The target is a sulfurtransferase from Actinomycetota.

Target sequence: MSPQRLHELLGDAPGEGSGAGSGRAADVLVVDIRPEHNRAAEGEIPGSVPVERIVLEWRLDPFGGFRLPGFTAATRVVVVCNEGYASSLAARDLRELGLPLATDLAGGFRGYAAAGLPVRQGPTDAVR

Starting minibinder sequence: SADRATLHLPLFYYFAGDVEEALRVARDYAEANPDRVMGRILGRHYVDILEEIGRYDEAAAFIEAN

Folding the sequences together gives this model.
Amino acid sequence: MSPQRLHELLGDAPGEGSGAGSGRAADVLVVDIRPEHNRAAEGEIPGSVPVERIVLEWRLDPFGGFRLPGFTAATRVVVVCNEGYASSLAARDLRELGLPLATDLAGGFRGYAAAGLPVRQGPTDAVR
Amino acid sequence: SADRATLHLPLFYYFAGDVEEALRVARDYAEANPDRVMGRILGRHYVDILEEIGRYDEAAAFIEAN
């Protein structure tokens, strides 16, 4: 998913605080798997939910008892890493696990910030 | 299914405080199933747990070998 397309999906006013983790819009869940120190130093995408990488598949199992609230197998999950490499692999694995709309952010957080799109100060407490 | 339970097993051990069993289960499954989605995920869990507990040389060795 391009940074511009993600910004458009998050730009809907009704999405500001809808759903789990606040800031989801149009049945989109942005999951930030970057370490806390990167989020603290570089910022976060507004409306994103920081999730510790180790629990990613646990919290995003649509059939699991530990899944995030307000998310389904039909949710468009957007995985964010620093530069887009790790998140593309994670998104593939999530698709194979039952999230057909799982994708990554092209160029990662750094690509999004370099595009001049809005960034919030972090770190937000991560889902563990 | 049984495969779903296996997916979460290393994390159950890890959060229960049995770190060595978490590592053993994750590594054994990843090495037996290198071309399956669950093998990739459990291999990542192996690396993530090692890094969390400060065993970085073992994590790097696993990544290089896999």

All structures and effects on binding described here are computed estimates, and none has been tested by experiment.

What does I49W/E51D do to the starting design?

Result: Predicted affinity decreases sharply. On the binder's third helix, Ile49 only grazes target Ile54, and Glu51 has no steady partner. The variant cannot be placed reliably; tryptophan may be too bulky here, though the edits are not separated.

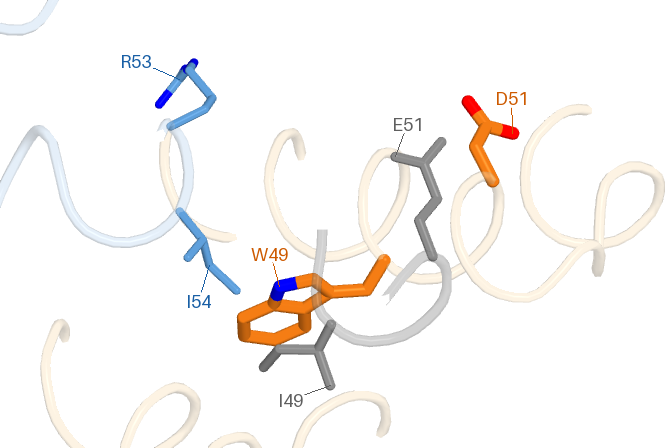
I49W/E51D near target Arg53 and Ile54, with old side chains in gray, new ones in orange and target residues in blue. Only one of the repeated predictions is pictured each time, with dashes for its possible hydrogen bonds; the text counts only contacts that most of the models share.

How does E52D, on the same helix, fare?

Result: The modelled interaction is essentially unchanged, and the starting design stays. Neither glutamate nor the shorter aspartate makes a lasting contact with the target.

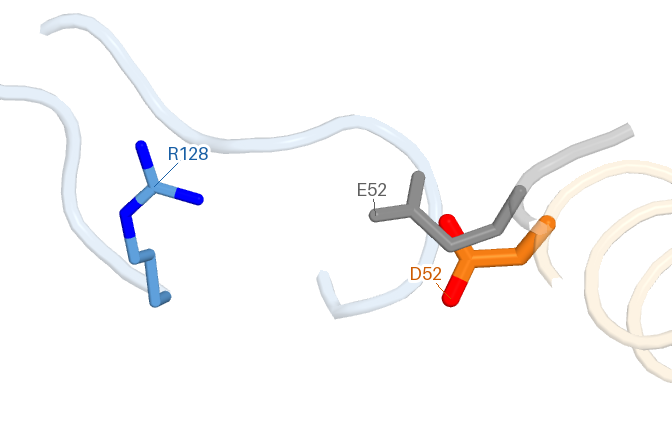
E52D, shown with target Arg128.

What happens with F15Y/V37N?

Result: The pair is predicted to weaken binding. Binder Phe15, on the first helix, rests against target Val55 and Trp58, while binder Val37, on the third, meets target Asp93, Glu96 and Leu97. Both edits add polarity to nonpolar side chains, which may be why no dependable binding mode emerges.

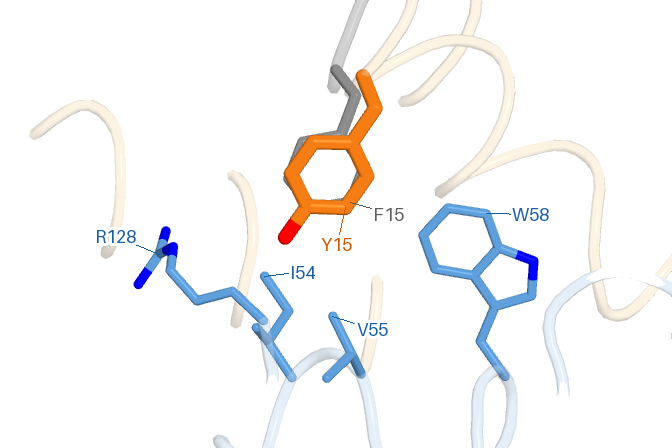
F15Y beside target Ile54, Val55, Trp58 and Arg128.

What is the effect of R40K/D48E?

Result: This variant badly underperforms the starting design in silico. Binder Arg40 forms salt bridges with target Asp93 and Glu96, and binder Asp48 lies against target Ile54. The charges are preserved, yet the binder's placement becomes uncertain, suggesting that side-chain shape or reach matters at one or both positions.

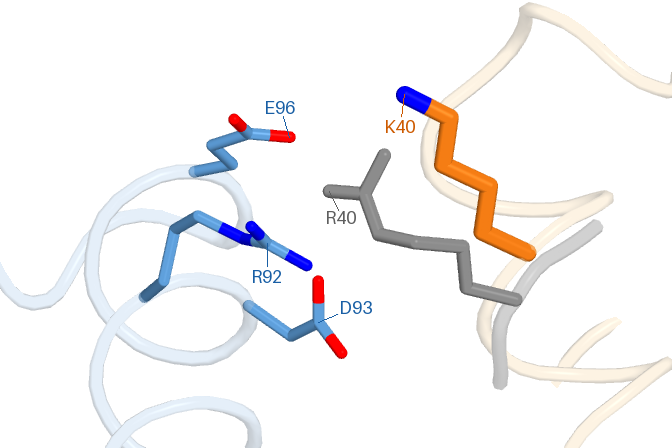
R40K with target Arg92, Asp93 and Glu96.

How does V37L/R40F compare with the starting design?

Result: The modelled interaction gets much weaker. Binder Val37 and Arg40 both face target Asp93 and Glu96, and the variant finds no convincing fit. Phenylalanine cannot replace arginine's salt bridges to those acids, a plausible cause.

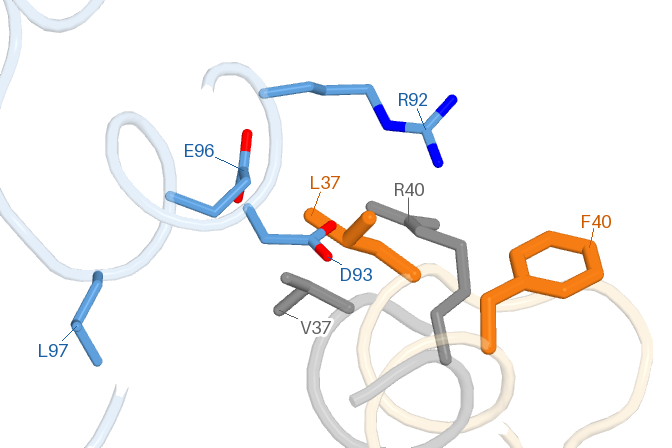
V37L/R40F with target Arg92, Asp93, Glu96 and Leu97.

What comes of H8G/V37L?

Result: Predicted affinity increases greatly, and both edits are carried forward. Binder His8, on the first helix, touches target Trp58 and hydrogen-bonds to target Asp61; glycine only brushes Trp58. Binder Leu37 keeps valine's partners, target Asp93, Glu96 and Leu97.

Elsewhere, binder Leu7 gains contact with target Glu57 and Trp58, and binder Leu11 with target Val55, while binder Phe15, Ile41 and Arg44 lose some packing. Removing histidine may let the first helix settle differently, but neither edit can take the credit alone.

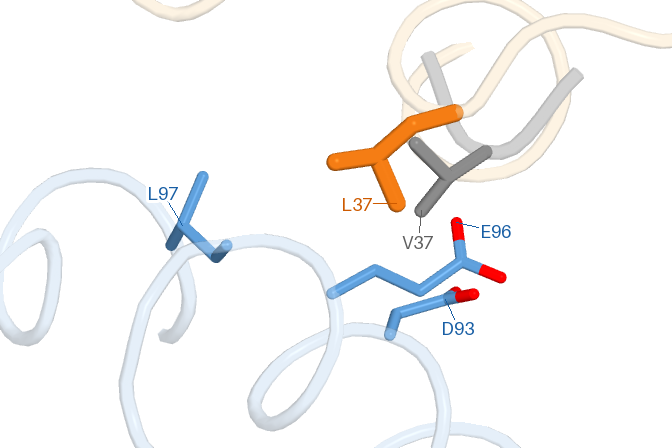
V37L beside target Asp93, Glu96 and Leu97.

What does L7Y do to this design?

Result: It is predicted to weaken binding and is not kept. Like leucine, binder Tyr7 lies against target Glu57 and Trp58, and it adds a hydrogen bond to target Asp61. These contacts do not explain the decline.

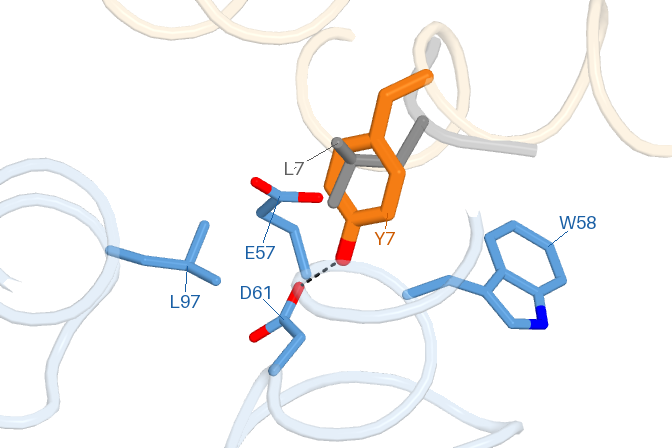
L7Y among target Glu57, Trp58, Asp61 and Leu97.

And what about L7N/R44S?

Result: The variant underperforms the best design so far in silico. Binder Asn7 still touches target Trp58 and hydrogen-bonds to the target's Asp61 and Glu57 backbone. On the third helix, however, Ser44 gives up arginine's salt bridges to target Glu57 and Asp93, and binder Phe15, Ile41 and His45 also lose contacts. The losses may outweigh the new hydrogen bonds.

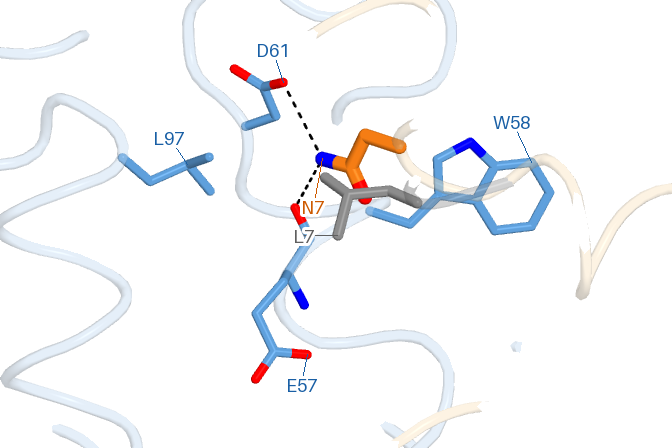
L7N among target Glu57, Trp58, Asp61 and Leu97.

How does the design respond to I41Y/R44Y?

Result: There is a large decrease in predicted affinity. Binder Ile41 sits against target Glu57 and Asp93, the same acids that binder Arg44 pairs with. The tyrosines add bulky rings and remove a positive charge, either of which could explain why the complex becomes ill defined.

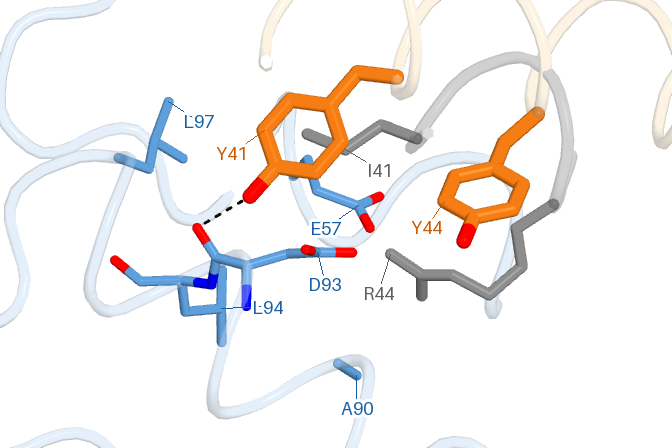
I41Y/R44Y with target Glu57, Ala90, Asp93, Leu94 and Leu97.

What follows from L7F/G8L?

Result: The modelled interaction gets weaker. Both new side chains touch target Trp58, but binder position 7 loses target Glu57, and binder Leu11 loses target Val55. Added bulk may partly undo the fit that came with H8G/V37L.

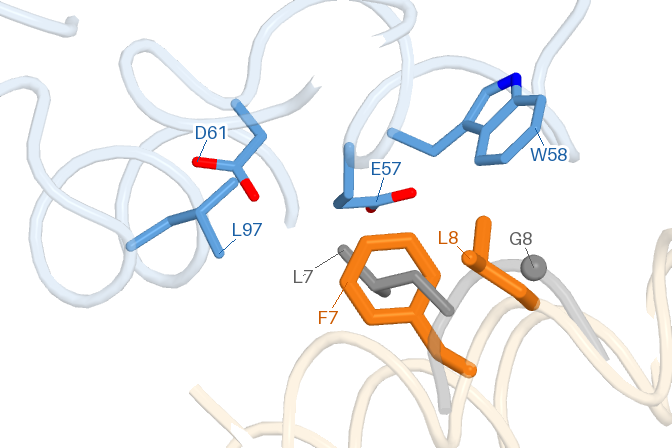
L7F/G8L near target Glu57, Trp58, Asp61 and Leu97.

What does L37R do on its own?

Result: This edit is predicted to weaken binding severely. Binder Leu37 nestles against target Asp93, Glu96 and Leu97. Arginine might seem suited to the acids, but it yields no reliable arrangement, suggesting that this spot favors compact, nonpolar packing.

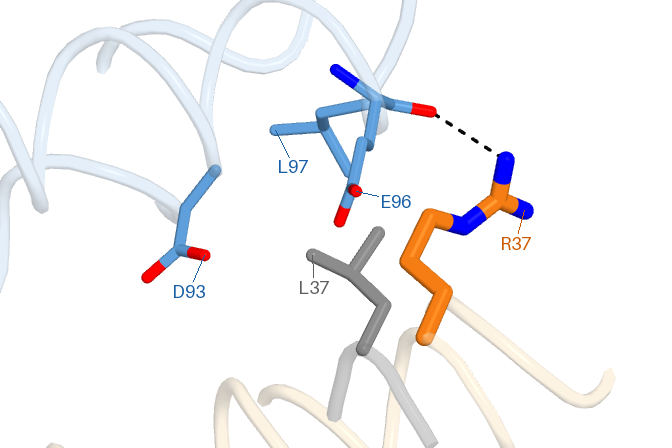
L37R beside target Asp93, Glu96 and Leu97.

How does R4E, early in the first helix, fare?

Result: The modelled interaction gets stronger, and R4E joins H8G/V37L. Binder Arg4 forms a salt bridge with target Asp61 and a hydrogen bond to the backbone of target Leu97. Glu4 instead lies against target Trp58, Gly64 and Phe66 and hydrogen-bonds to the backbone of target Gly65. A carboxylate is a good partner for a backbone amide, and engaging this loop appears to more than repay the lost salt bridge.

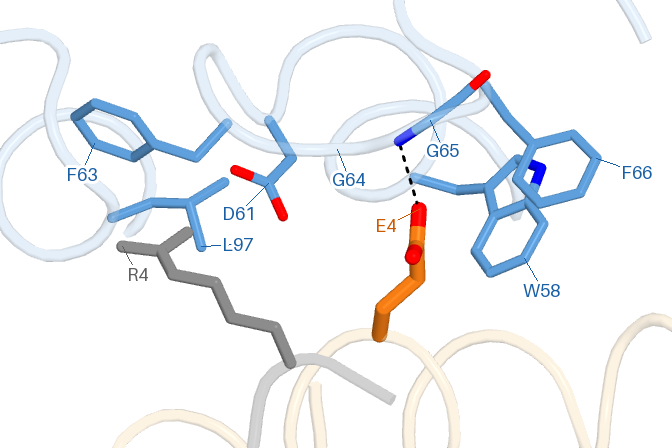
R4E with target Trp58, Asp61, Gly64, Gly65, Phe66 and Leu97.

What happens when L7Y/E31R is added?

Result: Predicted affinity decreases steeply against the best design so far. Binder Tyr7 keeps target Glu57 and Trp58 as neighbors and reaches target Asp61, while binder His45 loses a hydrogen bond to the backbone of target Arg53. Position 31, on the binder's second helix, has no steady target contact before or after. The contacts leave the size of the drop unexplained.

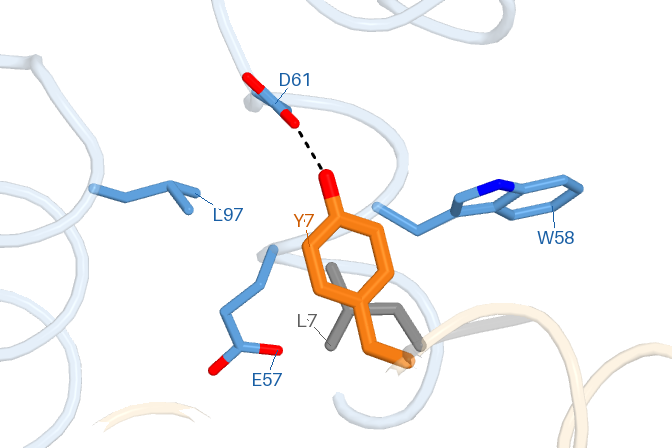
L7Y beside target Glu57, Trp58, Asp61 and Leu97.

What happens when L7Y/P10F is added?

Result: The variant outperforms the best design so far in silico, and both edits are kept. Binder Tyr7 retains leucine's packing against target Glu57 and Trp58 and adds hydrogen bonds to Glu57 and the backbone of target Ile54. Binder Phe10 also leans on Ile54, whereas proline has no steady contact. Among other shifts, binder His45 gains target Arg53, and binder Arg44 loses its salt bridge to target Glu57. Since the other L7Y variants underperform, tyrosine's value probably depends on its neighbors; P10F is not tried alone.

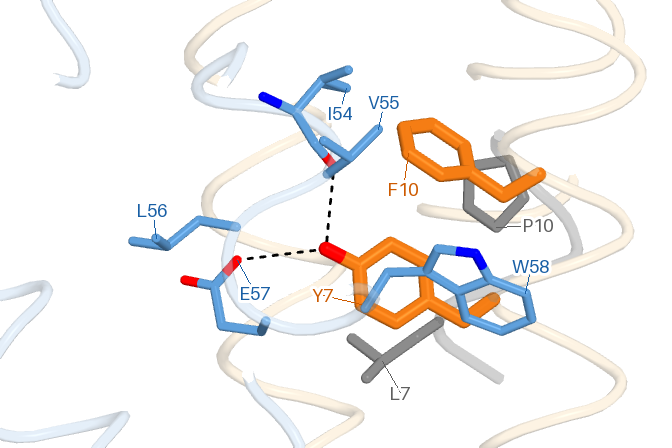
L7Y/P10F with target Ile54, Val55, Leu56, Glu57 and Trp58.

Where does Y14S/H45E lead?

Result: The modelled interaction gets far weaker. Binder Tyr14 and His45 both touch target Ile54, and His45 also meets target Arg53 and hydrogen-bonds to target Glu57. Serine removes an aromatic surface, and glutamate would put one acid beside another; either may account for the lack of a credible binding mode.

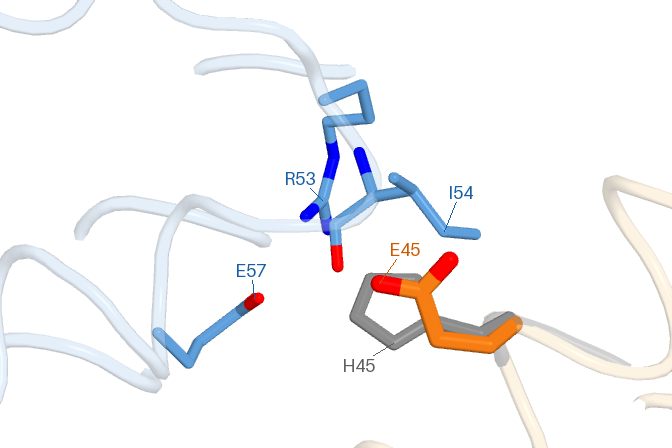
H45E laid onto the earlier design's pose, with target Arg53, Ile54 and Glu57.

What is the effect of Y14T/I41K?

Result: Binding is predicted to weaken greatly, so neither edit is kept. Threonine may fall short of target Ile54, which binder Tyr14 reaches. Lysine could in principle pair with target Glu57 or Asp93, but may not replace binder Ile41's packing against them. With the variant's placement unresolved, both explanations are tentative.

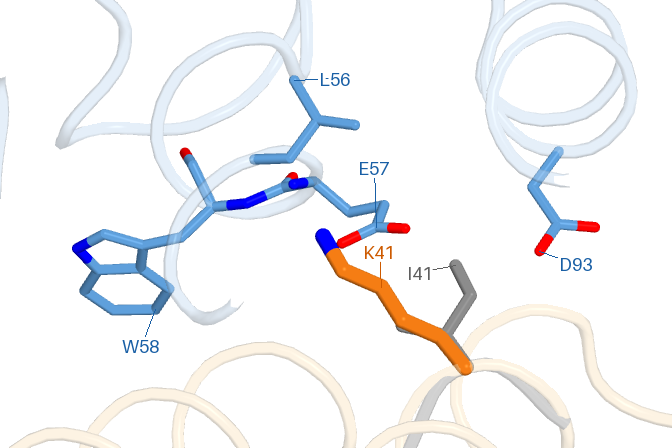
I41K laid onto the earlier design's pose, with target Leu56, Glu57, Trp58 and Asp93.

Which design is best overall?

It carries R4E/L7Y/H8G/P10F/V37L, far outperforms the start in silico, and has a confidently predicted interface.

Final sequence: SADEATYGLFLFYYFAGDVEEALRVARDYAEANPDRLMGRILGRHYVDILEEIGRYDEAAAFIEAN

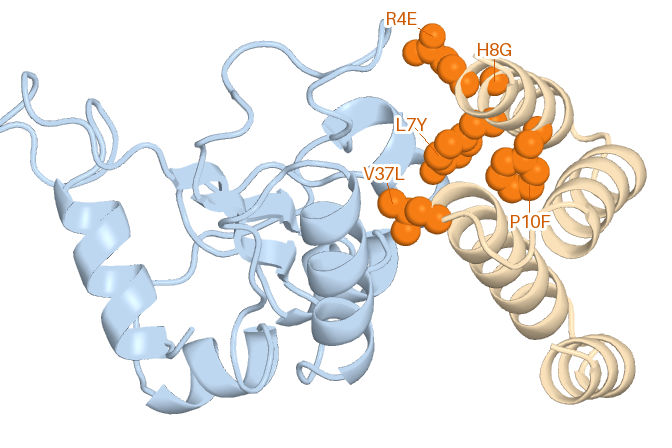
The final complex, with the target in pale blue, the binder in pale orange and side chains that differ from the start as orange spheres.

What does this target want from a binder?

The predictions favor a first helix that covers target Ile54, Val55 and Trp58 with nonpolar and aromatic side chains: binder Tyr7, Phe10, Leu11, Tyr14 and Phe15. Tyr7 is favored only alongside Phe10, and tiny Gly8 is favored together with Leu37. Glutamate at binder position 4 engages the target loop around Gly65.

On the third helix, they favor aliphatic Leu37 and Ile41 for packing, Arg40 and Arg44 for salt bridges to target Glu96 and Asp93, and His45 for a hydrogen bond to target Glu57.

They disfavor variants that put polar or charged residues at binder positions 37 or 41, replace either of those arginines, shrink Tyr14, make position 45 acidic, or add bulk at 8 or 49. Apart from L37R, these warnings come from paired edits, so each position's share is uncertain.